# A nanobody against the ribosomal processing protease Prp

Target, the cysteine protease Prp from Eubacteriales: MITVTVFNKNNKIVGVQLEGHAEFGRRGRDIVCSAVSILYINLVNSLENFTDDEKELNGDKKINFQNVILKSMPSDKAELLFQSFLLGITTIEEKYGRKYILILNQEV

Starting nanobody (VHH): QVQLQESGGGLVQAGGSLRLSCAASGNTFDNFVNGWYRQAPGKEREFVAGIKRGATDYADSVKGRFTISRDNAKNTVYLQMNSLKPEDTAVYYCAAFDLDTGEDYWGQGTQVTVSS

Here is the predicted structure of the unmutated complex.
């Protein structure tokens, strides 16, 4: 299973966190893991190239952990990029099921 | 190695409440997600609620009525079910997902029946 934690503050997304992995060699789980990873990479690259929002990037491959967290409330551009990312993740969740990918919400 | 046991199922009238418990034997404190799933007769198993630490999610059909929680001291996950409807009738399963290994663990299920 992969979890995507959405960090919310004042009804805005201020960060996202990926944890977990699919089993190696299982086609359905490998596809989900790859799709989530490219959406995350695109989110981080877009935040860096298209916004001036200050952010913290963390990762640890040993525990299958990555996050991006804004240091302040999101700009309109950053909010749009988070919403676009979440739309992609929700589509994967609906297609493959909440056994393989789960979106979690946390207030900060 | 994790073993899960559900309890608290039963028969209840529509509009009533039940609290399901899922007791875990073994370590479920590390990098785990806990969840509740349900299966009605003739239907596929569906997601109900999930929790990792303080982060949660719910199926749209149960939002505002069900609450998932975890007691770390008791190594137990709860599902508080309020405003129950006949369509909530199912076998409820607790699950634990190890995010480090990809292993998943399932309980045997507890029957919940909601009468009109």
């Amino acid at each position: 299973m992969i979890t995507v934690t959405v960090f919310n503050k004042n009804n805005k997304i201020v960060g996202v966190q990926l944890e977990g992995h699919a089993e190696f060699g299982r086609r359905g789980r490998d596809i989900v893991c790859s799709a989530v990873s490219i959406l995350y990479i695109n989110l981080v690259n877009s935040l860096e190239n298209f916004t001036d929002d200050e952010k913290e990037l963390n990762g640890d491959k040993k525990i299958n952990f990555q996050n991006v967290i804004l240091k302040s409330m999101p700009s309109d551009k950053a909010e749009l990029l988070f919403q676009s990312f979440l739309l992609g993740i929700t589509t994967i969740e609906e297609k493959y099921g909440r056994k393989y990918i789960l979106i979690l919400n946390q207030e900060v | 190695q994790v073993q899960l046991q559900e309890s608290g199922g039963g028969l209840v009238q529509a509009g009533g409440s039940l609290r399901l418990s899922c007791a875990a034997s073994g370590n479920t404190f590390d990098n785990f997600v806990n969840g509740w799933y349900r299966q009605a007769p003739g239907k596929e198993r569906e997601f109900v609620a999930g929790i990792k630490r303080g982060a949660t999610d719910y199926a749209d059909s149960v939002k505002g009525r069900f609450t998932i929680s975890r007691d770390n001291a008791k190594n137990t996950v709860y599902l508080q079910m309020n405003s129950l409807k006949p369509e909530d009738t199912a076998v409820y399963y607790c699950a634990a997902f190890d995010l480090d290994t990809g292993e998943d663990y399932w309980g045997q299920g507890t029957q919940v029946t909601v009468s009109s």

Residues are numbered sequentially along each chain, without an antibody numbering scheme. All structures and binding outcomes here are computed, and none is measured.

The target's site spans strand residues, including Met1, Thr3, Glu19 and Leu102 to Gln106, and loop residues, including Gly20, His21, Arg98 and Lys99. The nanobody's CDR2 lies along the target's C-terminal strand, while CDR3 covers the region around Met1 and Gly20. Framework residues Tyr37 and Phe47 meet the target's Arg98.

## 1. A55V+D57W

If A55V+D57W is tested, it is predicted to come out far behind the starting design. In the original CDR2, Ala55 rests on the target's Leu104, and Asp57 lies against its Ile103 and Leu104, near the like-charged Glu93. The variant has no reliable placement on the target. Extra bulk may crowd the strand, but neither edit can be blamed alone, and both are dropped.

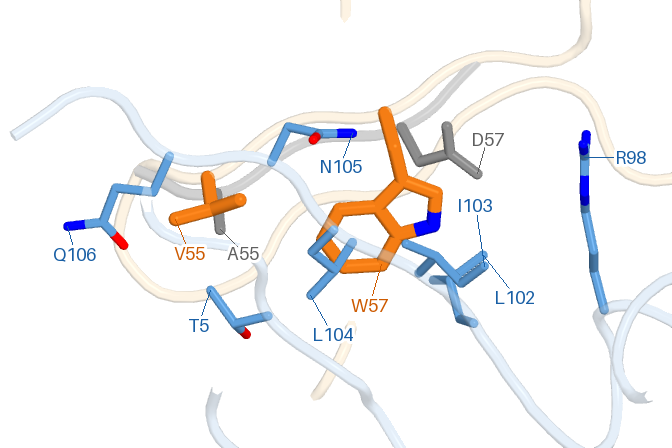
A55V+D57W laid onto the earlier pose near target Arg98 and Leu102 to Gln106, with old side chains gray, new ones orange and target residues blue. Dashes in these pictures mark polar contacts in a single prediction; some don't hold up in repeat predictions, and the text doesn't count them.

## 2. R53L

For the R53L variant, we'd expect binding on par with the starting design's. Arg53 in CDR2 only grazes the target's Glu19, and leucine finds no lasting partner. Little seems to depend on this side chain here, and arginine stays.

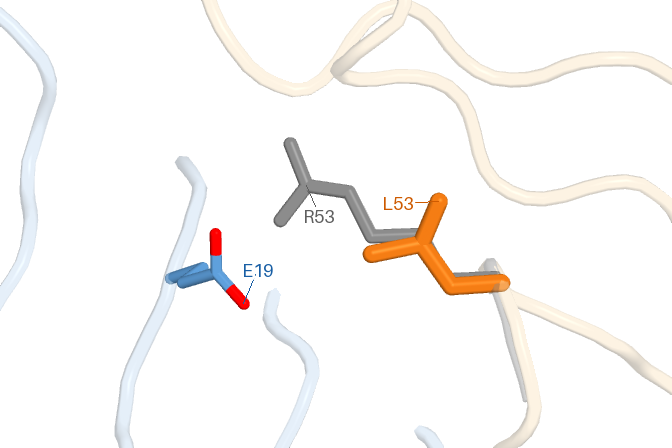
R53L beside target Glu19.

## 3. F32Y+D104E

Given F32Y+D104E, the variant is expected to roughly equal the starting design in binding. CDR1 position 32 makes no consistent contact with either ring. In CDR3, Asp104 brushes the target's Lys99, whereas the longer glutamate forms a salt bridge with it. Surface ion pairs often gain little over contact with water, which may apply here. Neither edit is kept.

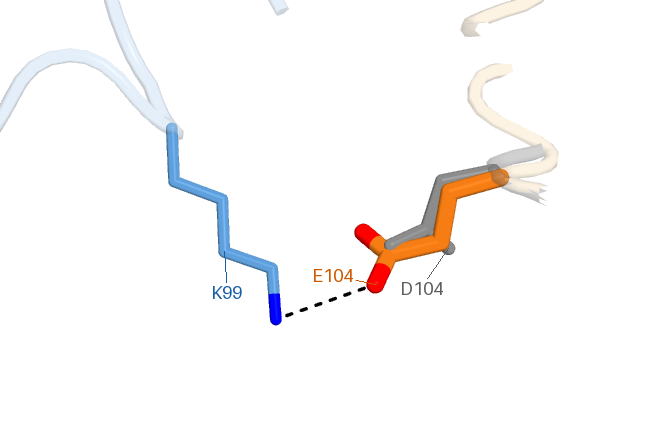
D104E beside target Lys99.

## 4. D100E

Testing D100E should, by prediction, leave it about level with the starting design. Asp100 in CDR3 has a backbone hydrogen bond to the target's His21, and Glu100 has one to its Asn64 instead. The exchange looks even, and aspartate remains.

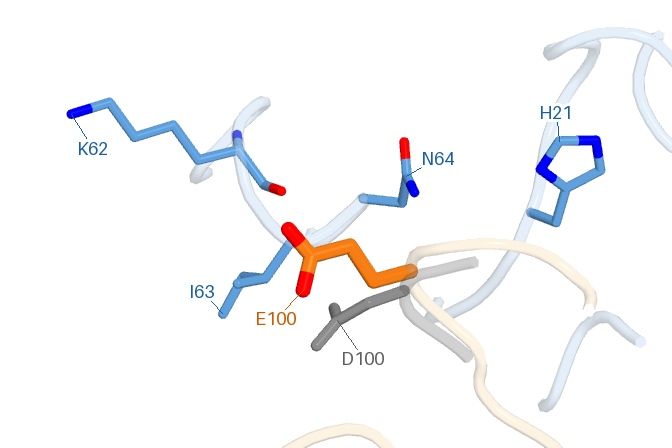
D100E near target His21, Ile63 and Asn64.

## 5. D57E

With D57E, we'd expect binding much like the starting design's. The longer acid in CDR2 avoids the target's Glu93 and forms a salt bridge with its Arg98, keeping contact with Leu104 but losing Ile103. The lost packing may offset the better charge pairing. The edit is not adopted.

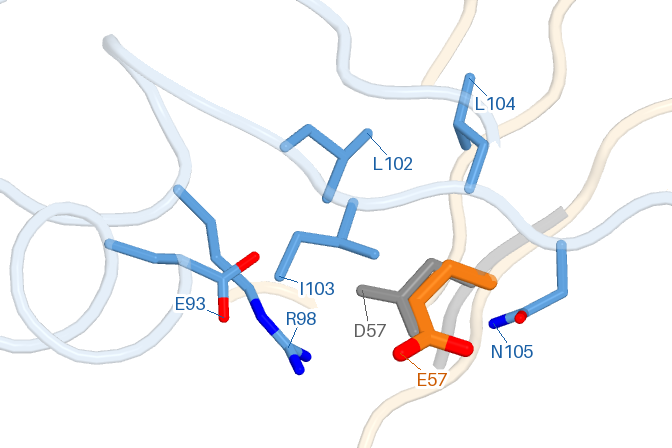
D57E among target Glu93, Arg98, Ile103 and Leu104.

## 6. G102I

Given G102I, the variant is expected to fall short of the starting design in binding. Gly102 in CDR3 skims the target's His21, Glu23 and Arg29, while isoleucine presses against Glu23. A hydrocarbon is a poor partner for a carboxylate, and the loop may also need glycine's flexibility. Glycine stays.

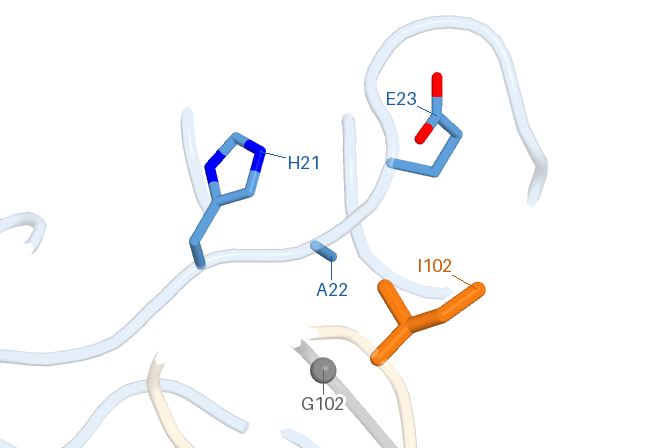
G102I beside target His21, Ala22 and Glu23.

## 7. D100N

If D100N is tested, it is predicted to finish about level with the starting design. Asn100 gives up the backbone hydrogen bond to the target's His21, makes one to Asn64 and leans on Ile63. Since both acids and an amide fare alike, charge seems unimportant at this CDR3 position. The edit is set aside.

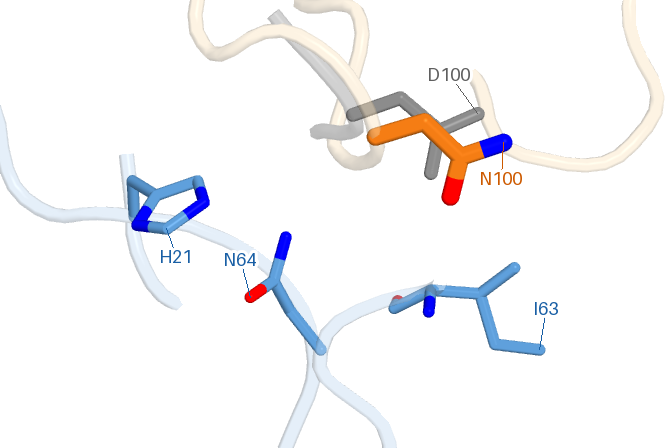
D100N near target His21, Ile63 and Asn64.

## 8. F97A

For the F97A variant, we'd expect weaker binding than the starting design's. Phe97 in CDR3 lies against the target's Met1, which alanine no longer holds. The binder's Tyr37 also loses its hydrogen bond to the backbone of target Arg98. The ring probably supplies nonpolar contact and steadies the neighboring framework, so it is retained.

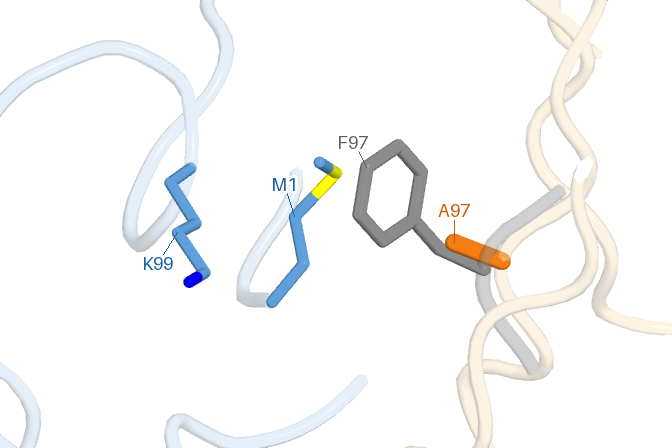
F97A near target Met1 and Lys99.

## 9. G54E

Given G54E, the variant is expected to surpass the starting design in binding. Gly54 in CDR2 hardly reaches the target's Asn105, whereas glutamate lies against Gln106 and hydrogen-bonds to it. A carboxylate is a good acceptor for an amide, and this likely extends the grip along the strand. The variant becomes the best design so far.

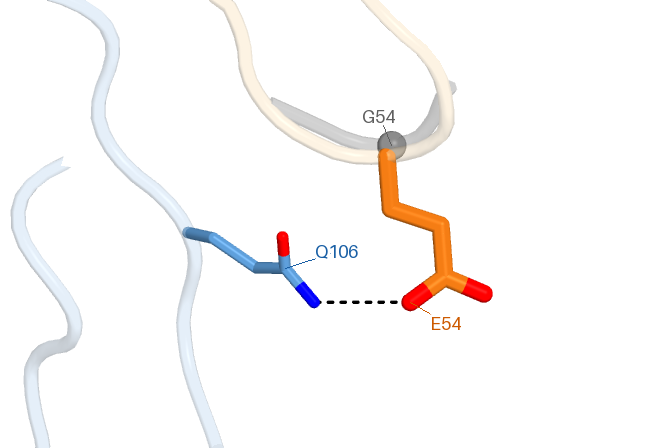
G54E beside target Gln106.

## 10. F29D+T56Y

If F29D+T56Y is tested, it is predicted to come out ahead of the best design so far. CDR1 position 29 has no persistent target contact before or after. In CDR2, Tyr56 preserves the main-chain hydrogen bond that threonine makes with the target's Asn105. The binder's Lys52 stops packing against target Glu19, though their salt bridge survives, and its Asp57 leaves target Ile103.

These contacts do not explain the gain, and neither edit is tried alone. Both are carried forward, in a design whose Asp57 forms a salt bridge with the target's Arg98.

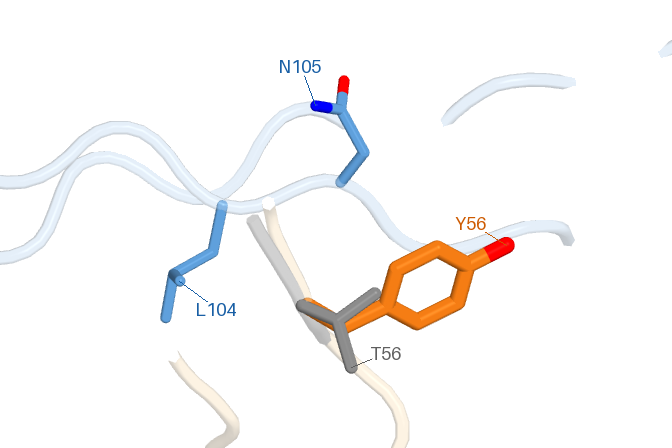
T56Y beside target Leu104 and Asn105.

## 11. L99G

For the L99G variant, we'd expect binding on par with that of the best design so far. Leu99 in CDR3 covers the target's Met1, Thr3, Glu19 and Gly20, while glycine merely grazes Gly20. The leucine's packing apparently adds little, or glycine's freedom compensates for its loss. Leucine stays.

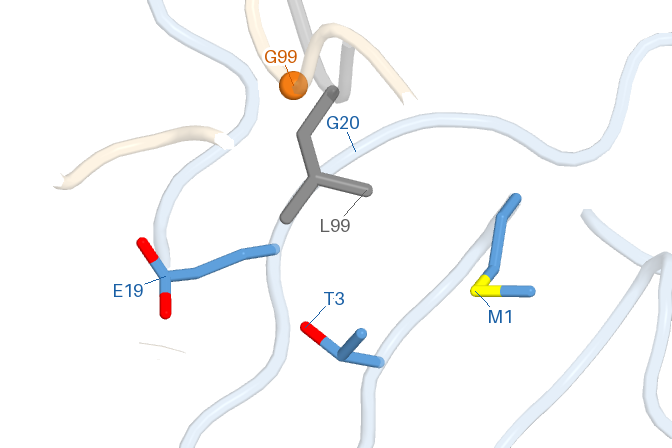
L99G near target Met1, Thr3, Glu19 and Gly20.

## 12. D57Q+L99Y

Given D57Q+L99Y, the variant is expected to bind less well than the best design so far. Neutral Gln57 loses the salt bridge to the target's Arg98, though it keeps Leu104, adds Leu102 and hydrogen-bonds to the Ile103 backbone. Tyr99 retains the target's Glu19 and Gly20 but not Met1 or Thr3. The binder's Lys52 gains a hydrogen bond to target Thr3 and contact with Leu104. The lost ion pair or the larger ring could be responsible, and both edits are dropped.

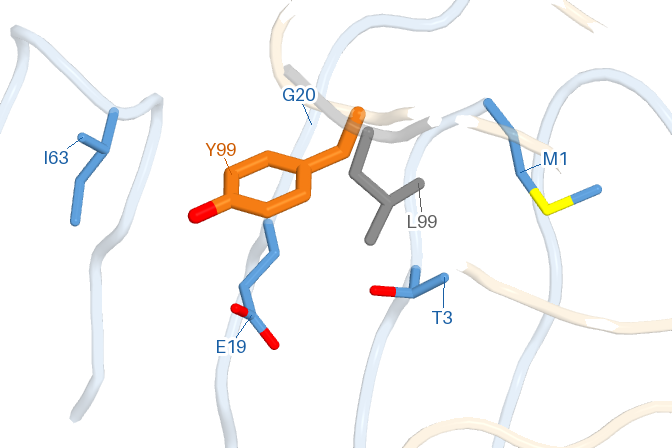
L99Y near target Met1, Thr3, Glu19, Gly20 and Ile63.

## 13. L99V

Testing L99V should, by prediction, put it behind the best design so far. Of leucine's target partners, valine keeps only Gly20, and it adds a main-chain hydrogen bond with His21. The binder's Lys52 picks up target Leu104, and its Asp57 ends up near the like-charged Glu93. Lost packing alone is an unlikely cause, because glycine is tolerated. Valine's branching next to the backbone may instead reshape the loop. The edit is not kept.

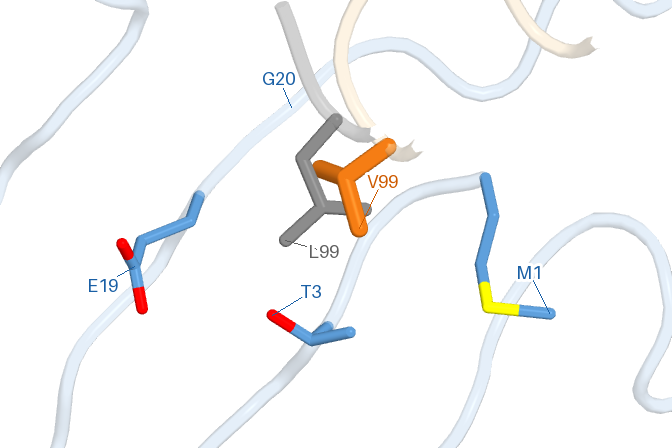
L99V near target Met1, Thr3, Glu19 and Gly20.

## 14. K52L

For the K52L variant, we'd expect stronger binding than that of the best design so far. CDR2 gives up the salt bridge from Lys52 to the target's Glu19, and leucine settles against its Thr3 and Leu104. The binder's Leu99 loses target Met1 and Thr3. A nonpolar side chain probably suits this patch because it can be covered without stripping water from a charge. Glu19 also keeps a partner, since the binder's Arg53 pairs with it in this model. The edit is carried forward.

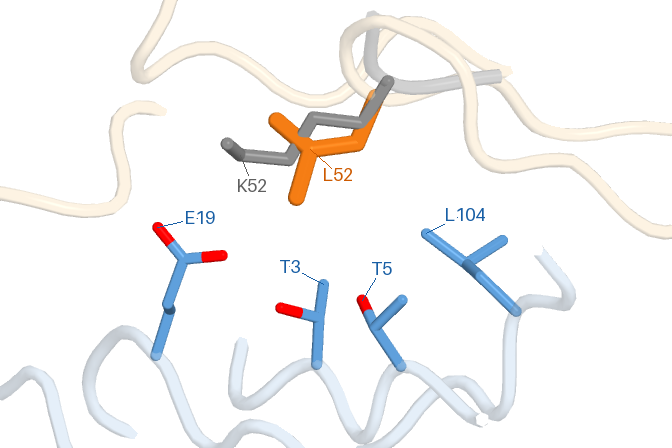
K52L among target Thr3, Thr5, Glu19 and Leu104.

## 15. Y56I

Given Y56I, the variant is expected to fall far short of the best design so far in binding. The nanobody shifts, and position 56 exchanges its main-chain hydrogen bond with the target's Asn105 for glancing contact with Ile38 and Ile41. The binder's Asp57 loses its salt bridge to target Arg98. Losing the strand pairing likely matters, but the contacts do not show why isoleucine disrupts it when threonine, also branched, does not. Tyrosine stays.

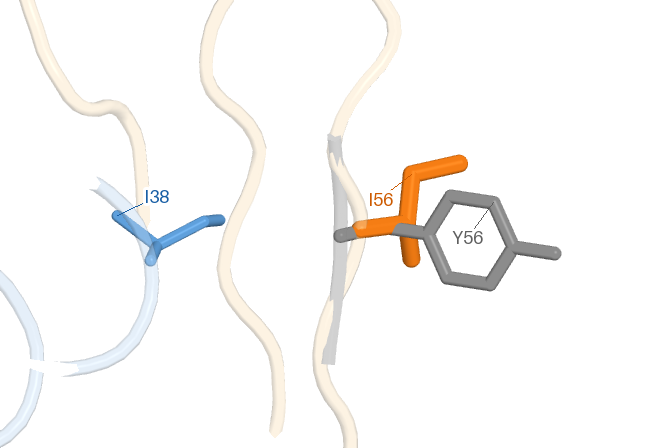
Y56I near target Ile38, with the old binder laid onto the new pose.

## 16. D57Y

If D57Y is tested, it is predicted to come out behind the best design so far. Tyrosine hydrogen-bonds to the target's Arg98 and lies against it and Leu102, but gives up aspartate's salt bridge and its contact with Leu104. A neutral ring seems a poorer partner here than an acid, consistent with the other variants at this position. Aspartate stays.

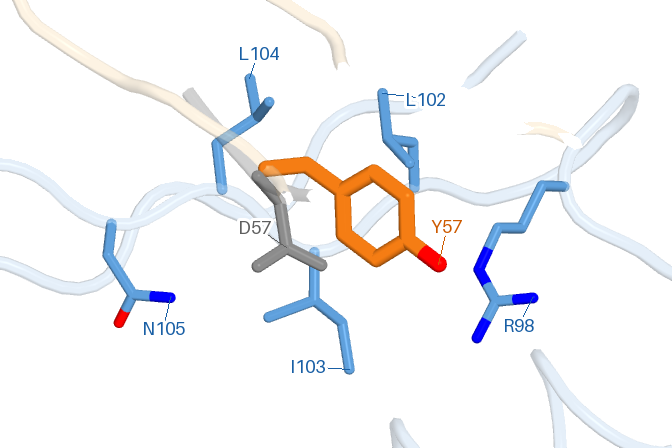
D57Y among target Arg98 and Leu102 to Asn105.

## The final design

The best design overall is variant 14, which carries F29D+K52L+G54E+T56Y. It is predicted to bind far better than the starting design, with a confidently modelled interface.

Final nanobody: QVQLQESGGGLVQAGGSLRLSCAASGNTDDNFVNGWYRQAPGKEREFVAGILREAYDYADSVKGRFTISRDNAKNTVYLQMNSLKPEDTAVYYCAAFDLDTGEDYWGQGTQVTVSS

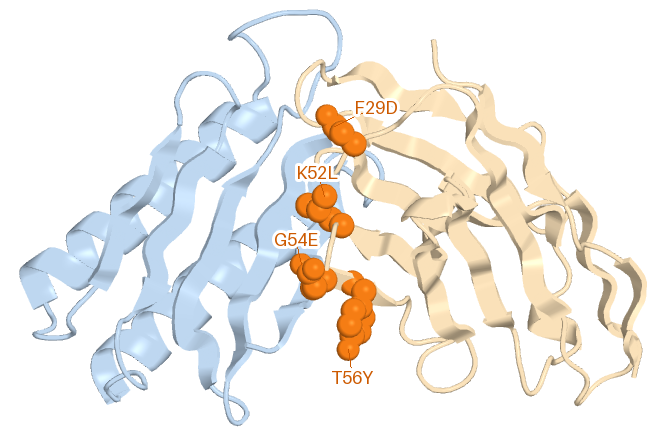
The whole final complex, with the target pale blue, the binder pale orange and side chains that differ from the start as orange spheres.

## What this target wants from a binder

The predictions favor a CDR2 held along the target's C-terminal strand. Binder position 52 suits a nonpolar leucine against target Thr3 and Leu104, and position 54 a glutamate reaching Gln106. Position 56 should preserve the main-chain bond to target Asn105, as threonine and tyrosine do, and position 57 prefers an acid near Arg98.

The binder's Phe97 is best kept as a large ring over target Met1, with framework Tyr37 and Phe47 against target Arg98. In the final model, binder Arg53 and Asp104 pair with target Glu19 and Lys99, though an added salt bridge does not reliably improve predicted binding. Binder position 99 accepts leucine or glycine, and position 100 either acid or asparagine.

The predictions disfavor isoleucine at binder positions 56 and 102, valine at 99, alanine at 97, tyrosine at 57, and added bulk at 55 and 57 together.